Q: What surface of the target does this binder cover?

A: The target is a dihydrofolate reductase from an uncultured bacterium. The binder, a 64-residue minibinder with two helices, lies across a patch made of short helices, a strand and the neighbouring loops. All structures here are models, and computation alone decides whether a change strengthens binding, weakens it or leaves it as it was.

Q: The target sequence is: MISFIVAITKNHVMARDGGLPWHLKTDKEYYRAKANGHIVVMGSTTFEQVGTSITNREIIVLTRDSSYHPDGVTVAHSIQEALPKTDEEVMVLGGGQVFAAALPYADRMYITEIDAELQGDVFFPQFNRDEWREVSREHHRKDADNEYDFDFVVYDRTK

The starting binder is: SEEEERRRRIEEQQDRLIRLYDRQNELLRELARSGGGPEARALYDAAAENQQIMQEALQELAQQ

The two are predicted to dock like this:
Amino acid sequence: MISFIVAITKNHVMARDGGLPWHLKTDKEYYRAKANGHIVVMGSTTFEQVGTSITNREIIVLTRDSSYHPDGVTVAHSIQEALPKTDEEVMVLGGGQVFAAALPYADRMYITEIDAELQGDVFFPQFNRDEWREVSREHHRKDADNEYDFDFVVYDRTK
Amino acid sequence: SEEEERRRRIEEQQDRLIRLYDRQNELLRELARSGGGPEARALYDAAAENQQIMQEALQELAQQ
Repeated sequence: MISFIVAITKNHVMARDGGLPWHLKTDKEYYRAKANGHIVVMGSTTFEQVGTSITNREIIVLTRDSSYHPDGVTVAHSIQEALPKTDEEVMVLGGGQVFAAALPYADRMYITEIDAELQGDVFFPQFNRDEWREVSREHHRKDADNEYDFDFVVYDRTK
Repeated sequence: SEEEERRRRIEEQQDRLIRLYDRQNELLRELARSGGGPEARALYDAAAENQQIMQEALQELAQQ
């Protein structure tokens, strides 16, 4: 089972200037809770941002750089190499190129839908909504630790 | 072998999908920078066209 986890704005922004254009403590905790204990797949840029902050079973880093060999990870050079054949849930953590490459194989998406339109420079790839069914939606209001309203949404791929 | 050819074809389709994504991301960045200026209409149209091509590429790959 291949799952994505990502937070996006109404205009599909994922990042701005190498960071996040929002502060959402509750989403940061949700992201860690979903990724911890799983096999995780990510690009090298994402790995250098989140690294060992995630307690997981295996870290797979997808990169074209043949000299990239950080300790404690499996390096893959194609999406076919990066997506293990397993009955367990594999979490894809990004970035945008990795999401785009893995999208044909995704079974589930955990999307945090942030109730804002923000400027950014990395966007989540468009997906065909007819292929996906909303399974759950949990609304969260902004507060001292969360700058915007947002929903934790789960989508499952239909046939 | 036949399996090697299939794998190579899938990898080429994946590479194309990544390039289409990079182009989409570039067009959306430029559209945001335009601030609704004289180039915004052309950038919007280019992004919509590229998105359609990406949807077709996703459908082709899903049928593999």

Each trial alters the baseline, meaning the best design so far. What happens in the first, with binder Tyr21 to Trp?

A: Predicted affinity is far lower. Tyr21, on the first helix, nestles against the target's Gly96, Gln97, Ala100 and Pro125 and hydrogen-bonds to the Phe123 backbone. With Trp, the binder cannot be placed reliably. The larger ring, which lacks the hydroxyl, probably suits neither the space nor the backbone partner.

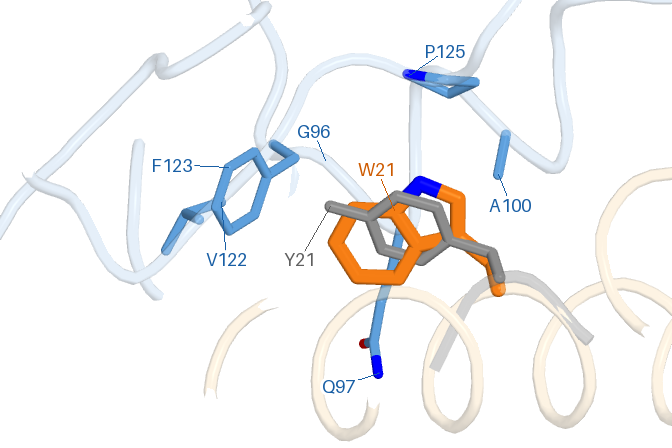
Binder Tyr21 to Trp near Gly96, Gln97, Ala100, Phe123 and Pro125, with the old side chain gray, the new one orange and target residues blue. In every panel, a dashed line is a polar contact in that particular model; some don't hold up in repeat predictions, and the text doesn't count them.

Q: What about Glu11 to Ser together with Gln14 to Glu?

A: This scores above the start and becomes the baseline. On the first helix, Glu11 has no lasting contact, while Ser11 grazes the target's Gln80. Position 14 stays against target Ile79 but trades a hydrogen bond to Tyr105 for one to the Ile79 backbone. A carboxylate is a good acceptor for a backbone NH, which may help, but the pair's effects cannot be separated.

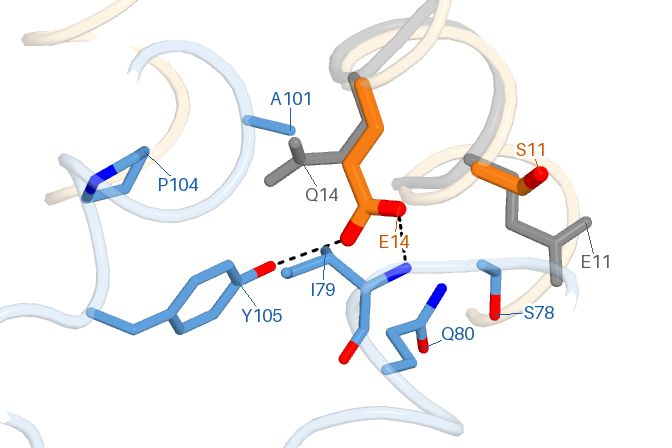
Binder Gln14 to Glu and Glu11 to Ser, with target Ser78, Ile79, Gln80 and Tyr105.

Q: And Ile10 to Lys, Tyr21 to Lys and Gln51 to Leu?

A: The variant is expected to be a much weaker binder, and its position on the target is uncertain. In the baseline, Ile10 rests on target Gln80, and Gln51, on the second helix, on Gln126. Putting a charged chain into Tyr21's largely nonpolar site is a plausible cause, though the other changes may contribute.

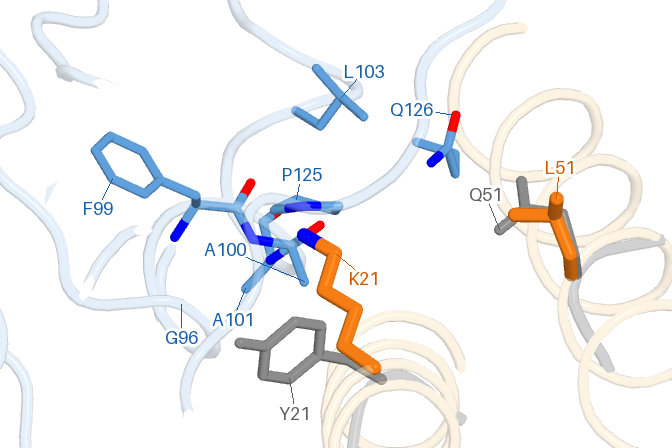
Binder Tyr21 to Lys and Gln51 to Leu, laid onto the earlier design's pose, with target Gly96, Ala100, Pro125 and Gln126.

Q: How do Glu14 to Tyr, Leu28 to Thr and Gln51 to Asn fare?

A: They score far below the baseline, with no dependable model of the complex. The changes replace the carboxylate by target Ile79 with a bulky ring and shorten the side chains that reach Phe123 and Gln126. Any of these could be responsible.

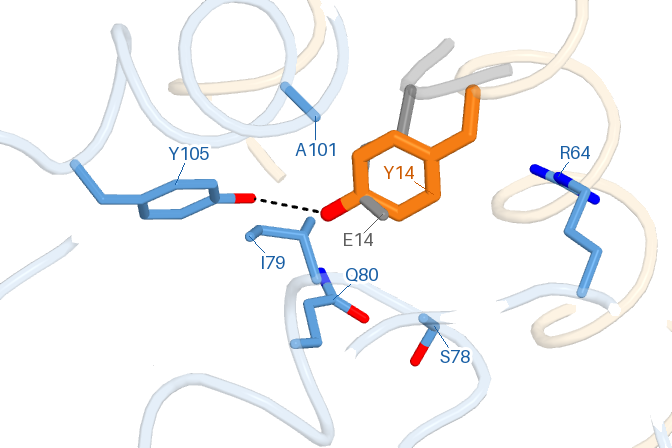
Binder Glu14 to Tyr, with target Arg64, Ser78, Ile79 and Gln80.

Q: What comes of Asp22 to Thr, Asn25 to Met and Arg29 to Tyr?

A: Predicted affinity is much lower, and the binding arrangement is unresolved. The original residues form a polar stretch of the first helix: Asp22 hydrogen-bonds to target Gln97, Asn25 to the backbone of Asp121 and Phe123, and Arg29 to the backbone of Asp121. Exposed strand backbone needs polar partners, which the replacements probably supply less well.

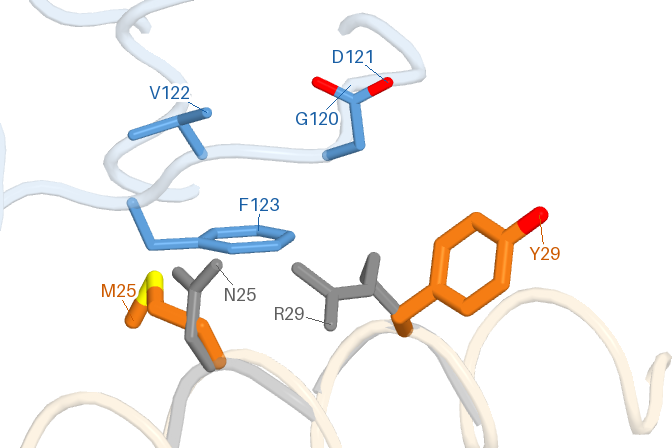
Binder Asn25 to Met and Arg29 to Tyr, laid onto the earlier design's pose, with target Asp121, Val122 and Phe123.

Q: Suppose the changes are Tyr21 to Met, Leu28 to Ala and Leu61 to Gln?

A: That design is expected to bind far more weakly, and no trustworthy placement emerges. Met lacks Tyr21's ring and hydroxyl, Ala has less reach toward target Phe123, and Gln puts a polar group where the second helix's Leu61 covers Pro104. The blame may be shared.

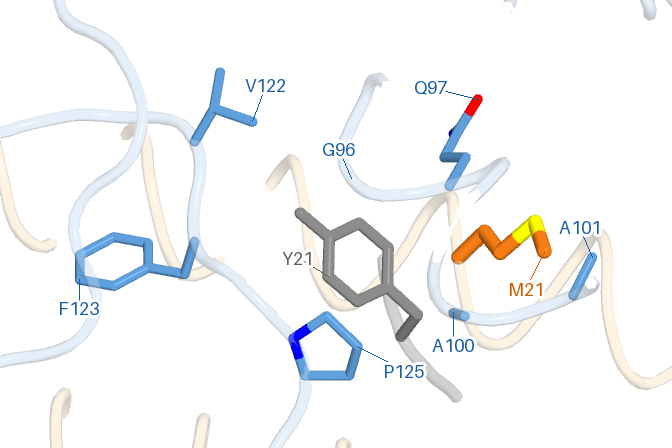
Binder Tyr21 to Met, with target Gly96, Gln97, Ala100, Phe123 and Pro125.

Q: What of Ser11 to Gln, Leu28 to Pro and Leu61 to Ile?

A: The trial scores below the baseline. Gln11 brushes target Arg64, Ser78 and Gln80, while Pro28 and Ile61 still meet Phe123 and Pro104. Binder Glu14 even adds contact with Ala101, and binder Gln24 with Phe124 and Pro125. The contacts don't explain the drop, though proline may strain the helix.

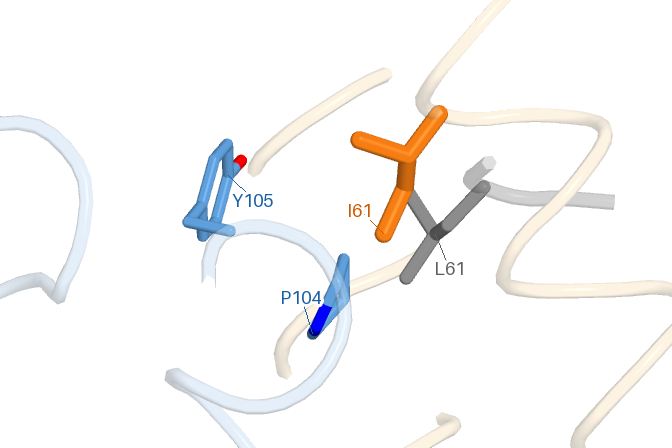
Binder Leu61 to Ile, with target Pro104 and Tyr105.

Q: How about Ile18 to Gln with Asp22 to Glu?

A: Predicted affinity is far lower, with the binder's location left in doubt. Ile18, on the first helix, ordinarily lies against target Gln97 and Ala101, and Gln makes that contact polar. Glu keeps Asp22's charge but holds it farther out, perhaps spoiling the hydrogen bond to Gln97. Neither change is isolated here.

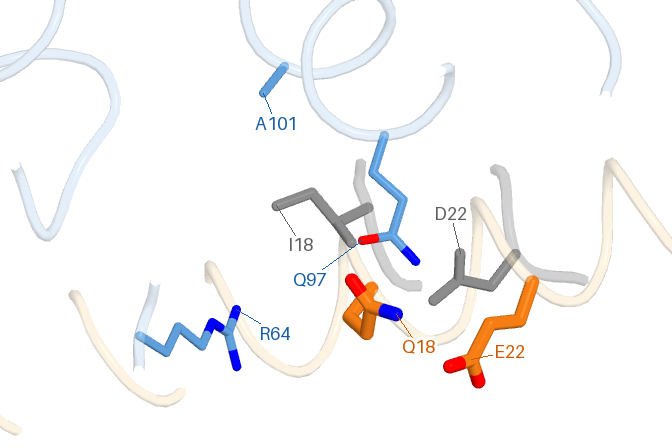
Binder Ile18 to Gln and Asp22 to Glu, with target Arg64, Gln97 and Ala101.

Q: And Arg7 to Asn with Tyr21 to Gln?

A: This scores well below the baseline and yields no reliable complex. Arg7 only skims target Gln80, so suspicion falls on position 21. Gln can form hydrogen bonds, but has no broad ring to lay against target Gly96, Ala100 and Pro125.

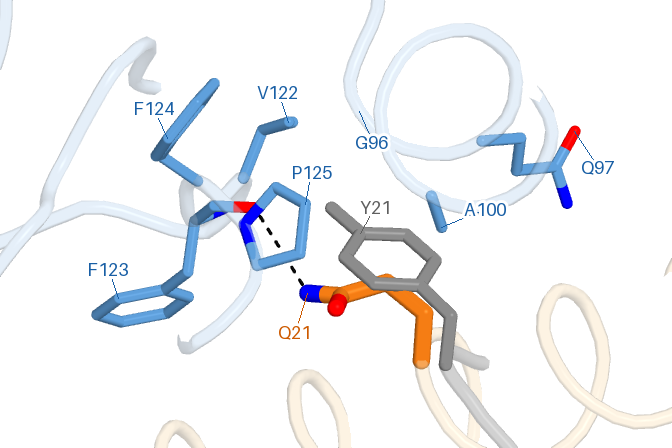
Binder Tyr21 to Gln, with target Gly96, Gln97, Ala100, Phe123 and Pro125.

Q: What does Asp22 to Ser do alone?

A: It is expected to make a weaker binder. Ser22 hydrogen-bonds to target Gln97 just as Asp22 does, so the contacts offer no clear explanation. Asp's particular combination of charge and reach may make the better bond.

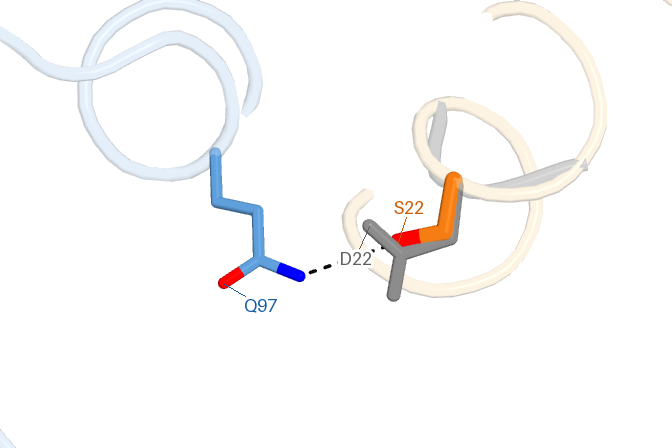
Binder Asp22 to Ser, with target Gln97.

Q: What follows from Ser1 to Gln and Ile18 to Tyr?

A: Predicted affinity is lower. Position 1, at the binder's tip, stays clear of the target. Tyr18 keeps Ile's contacts with Gln97 and Ala101, but elsewhere binder Tyr21 loses Pro125, Asn25 loses its bond to the Asp121 backbone, and Leu61 loses Pro104. The larger ring may be nudging the binder out of position.

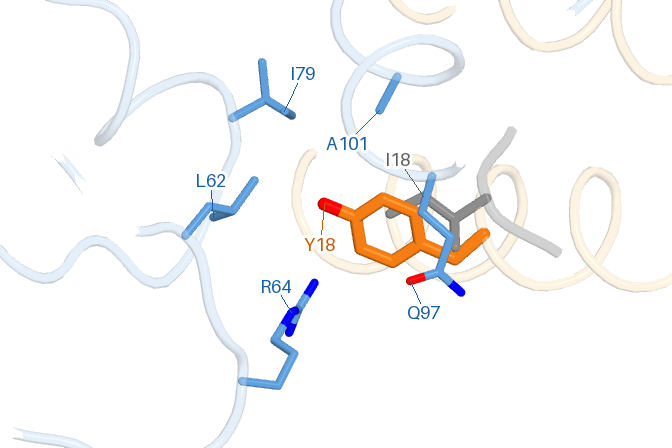
Binder Ile18 to Tyr, with target Arg64, Ile79, Gln97 and Ala101.

Q: How does the design do with Ile10 to Leu, Asn25 to Val and Gln51 to Ala?

A: It scores below the baseline. Leu10 and Ala51 retain contact with target Gln80 and Gln126, and binder Glu14 and Gln55 pick up Ala101 and Asn128 respectively. Val25 leans on Phe123 but cannot make Asn's side-chain hydrogen bonds to the strand backbone, a likely cost, though it isn't tested alone.

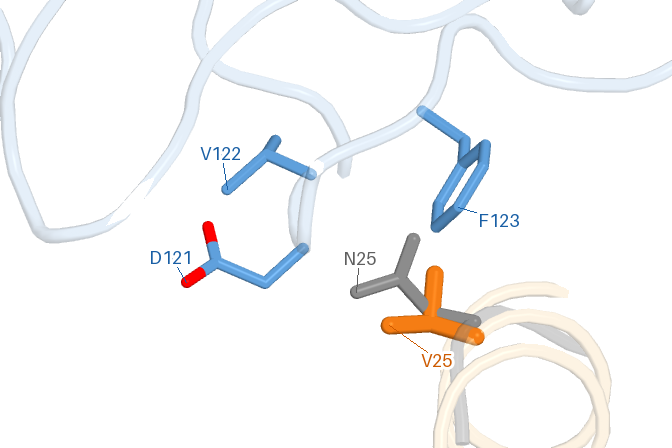
Binder Asn25 to Val, with target Asp121, Val122 and Phe123.

Q: And Ala57 to Val?

A: Predicted affinity is essentially unchanged, and the baseline stays. Neither residue at this second-helix position holds any contact with the target. Binder Leu17 settles against Ala100 while Asn25 loses its bond to the Asp121 backbone, with no evident net effect.

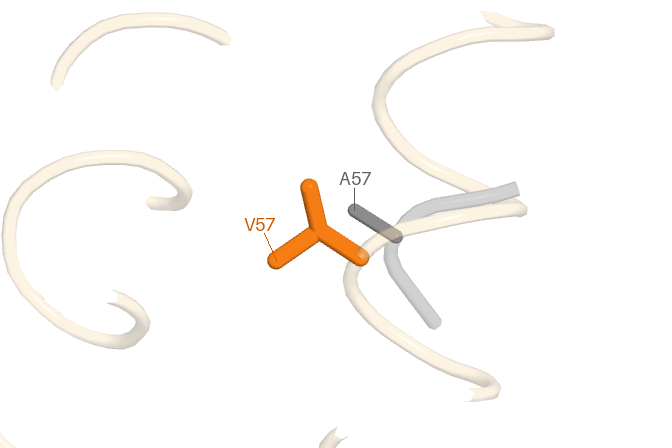
Binder Ala57 to Val, with no target residue close enough to be drawn.

Q: What about Leu17 to Tyr, Asp22 to Asn and Leu58 to Lys?

A: A much weaker binder is expected, with no convincing placement. In the baseline, Leu17 lightly touches target Ala100 and Pro104, and Leu58, on the second helix, covers Leu103 and Pro104. Extra bulk and a charge could both disturb this nonpolar patch, and Asp22's charge near Gln97 disappears too.

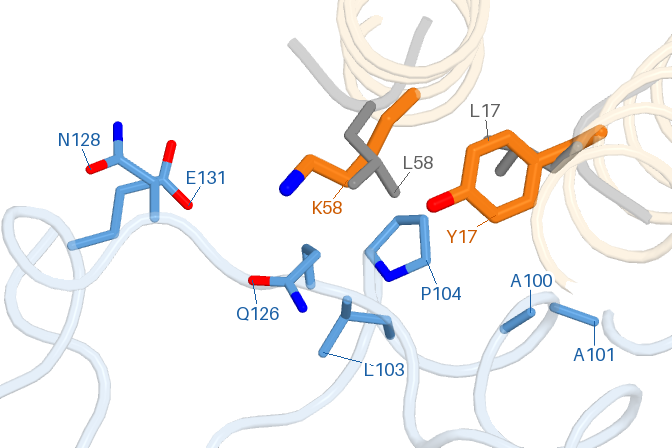
Binder Leu58 to Lys and Leu17 to Tyr, with target Ala100, Leu103, Pro104 and Glu131.

Q: What is the outcome of Tyr21 to Glu?

A: It scores far below the baseline, and the modelled complex is unreliable. Glu brings a charge to the ring's site by target Gly96, Ala100 and Pro125. With Trp also scoring far lower alone, and Lys, Met and Gln in combinations, the site seems to need tyrosine's specific shape and hydroxyl.

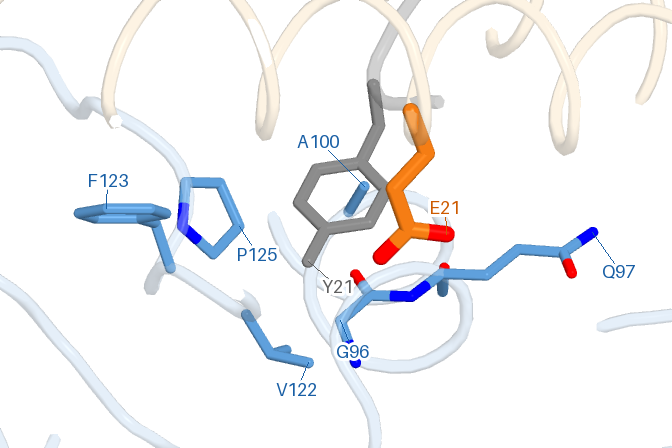
Binder Tyr21 to Glu, with target Gly96, Gln97, Ala100, Phe123 and Pro125.

Q: And Asp22 to Leu?

A: Predicted affinity is lower. Leu22 sits against target Gln97 without the hydrogen bond, and binder Arg29 loses its bond to the Asp121 backbone. As with Ser, a neutral side chain appears to be a poorer partner for Gln97 than Asp.

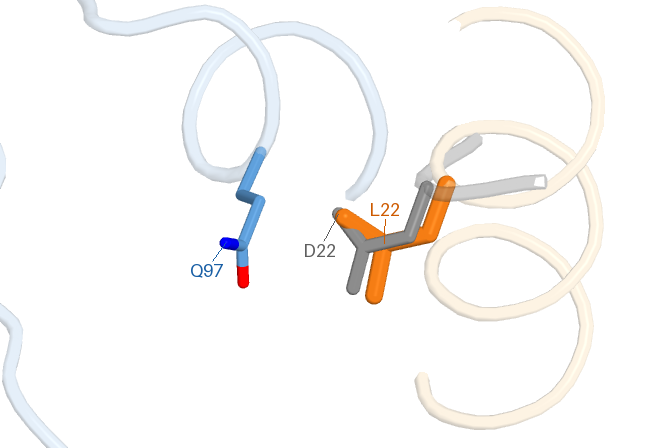
Binder Asp22 to Leu, with target Gln97.

Q: What happens with Leu58 to Met?

A: The design is expected to be a much stronger binder, and it becomes the baseline. Met58 covers target Leu103 and Pro104, as Leu does. Around it, binder Leu17 closes onto Ala100, Gln51 hydrogen-bonds to the Gln126 backbone, and Arg7 gains a backbone hydrogen bond with Gln80. The flexible, unbranched chain may let both helices seat better while keeping the patch nonpolar.

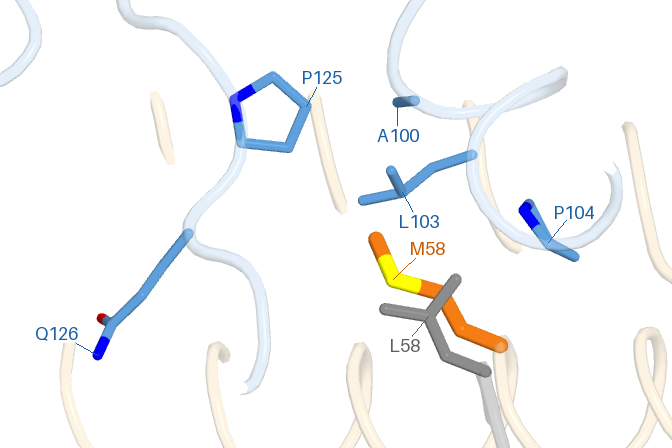
Binder Leu58 to Met, with target Ala100, Leu103, Pro104 and Gln126.

Q: How do Ile10 to Phe, Ser11 to Leu and Tyr44 to Arg compare?

A: They score above the Met58 baseline, and all are carried forward. Phe10 keeps the contact with target Gln80, Leu11 grazes Arg64, His77 and Ser78, and position 44 remains off the interface. Binder Glu14 gains a salt bridge to Arg64 and contact with Ser78, while the hydrogen bonds of Arg7 with Gln80, and of Gln51 and Gln55 with Gln126, disappear. The salt bridge may outweigh those losses, but no single change can be credited.

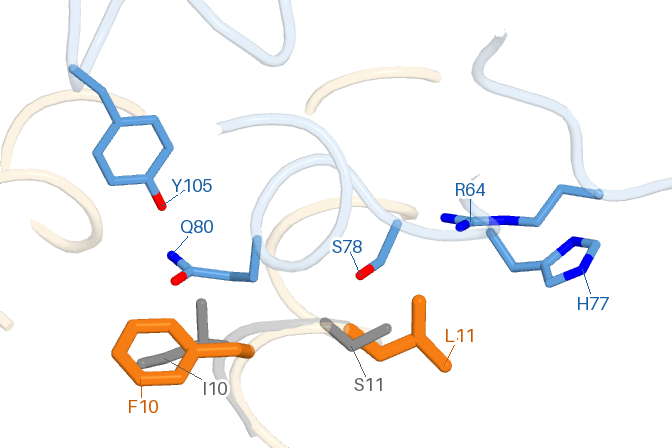
Binder Ile10 to Phe and Ser11 to Leu, with target Arg64, His77, Ser78 and Gln80.

Q: And Glu14 to Ala, Leu17 to His and Ile18 to Val?

A: Predicted affinity is far lower, and the binder has no well-defined position. Ala cannot make Glu14's links to target Arg64 and the Ile79 backbone, His brings polarity to Ala100 and Pro104, and Val offers less surface to Gln97 and Ala101. Their individual costs are unknown.

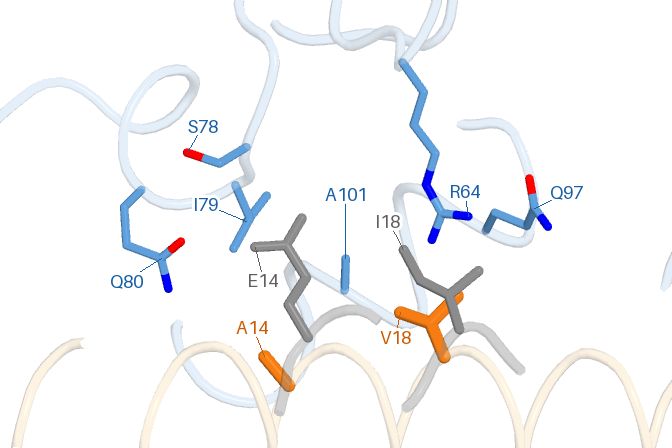
Binder Glu14 to Ala and Ile18 to Val, with target Arg64, Ile79, Gln97 and Ala101.

Q: Which design comes out best overall?

A: The one with Phe10, Leu11, Glu14, Arg44 and Met58 in place of the starting residues. Its predicted affinity is far higher than the start's, and its interface is modelled with confidence.

Its sequence is: SEEEERRRRFLEQEDRLIRLYDRQNELLRELARSGGGPEARALRDAAAENQQIMQEAMQELAQQ

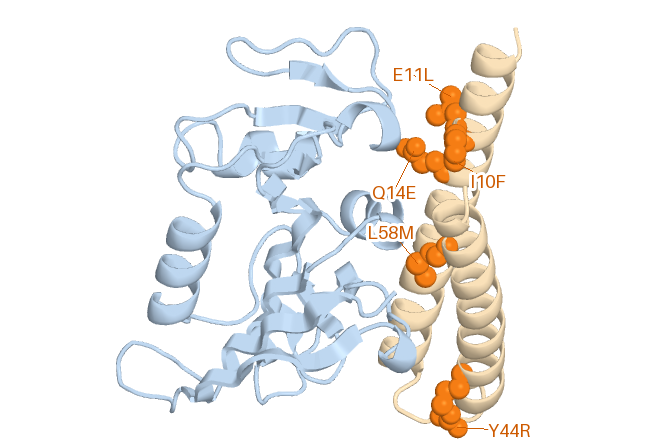
The final complex, with the target pale blue, the binder pale orange and side chains that differ from the start as orange spheres.

Q: So what does this target want from a binder?

A: The predictions favor Tyr at binder position 21, lying against target Gly96, Gln97, Ala100 and Pro125 and bonding to the Phe123 backbone. They favor nonpolar side chains around it: Leu17, Ile18, Met58 and Leu61 over target Ala100, Ala101, Leu103 and Pro104, and Leu28 on Phe123. Met58 is the clearest gain from a single change.

At the edges, they favor matched polar groups: binder Glu14 and Asp15 for target Arg64, Asp22 for Gln97, and Asn25 and Arg29 for the exposed strand backbone. Phe10 against Gln80 is part of the best design, though its own contribution is unknown.

The evidence is firmest against replacing Tyr21 or Asp22. Combined changes also suggest avoiding charge or polarity on the nonpolar patch, extra bulk at positions 17 and 18, proline within the helix, and the loss of hydrogen bonds to the target's backbone.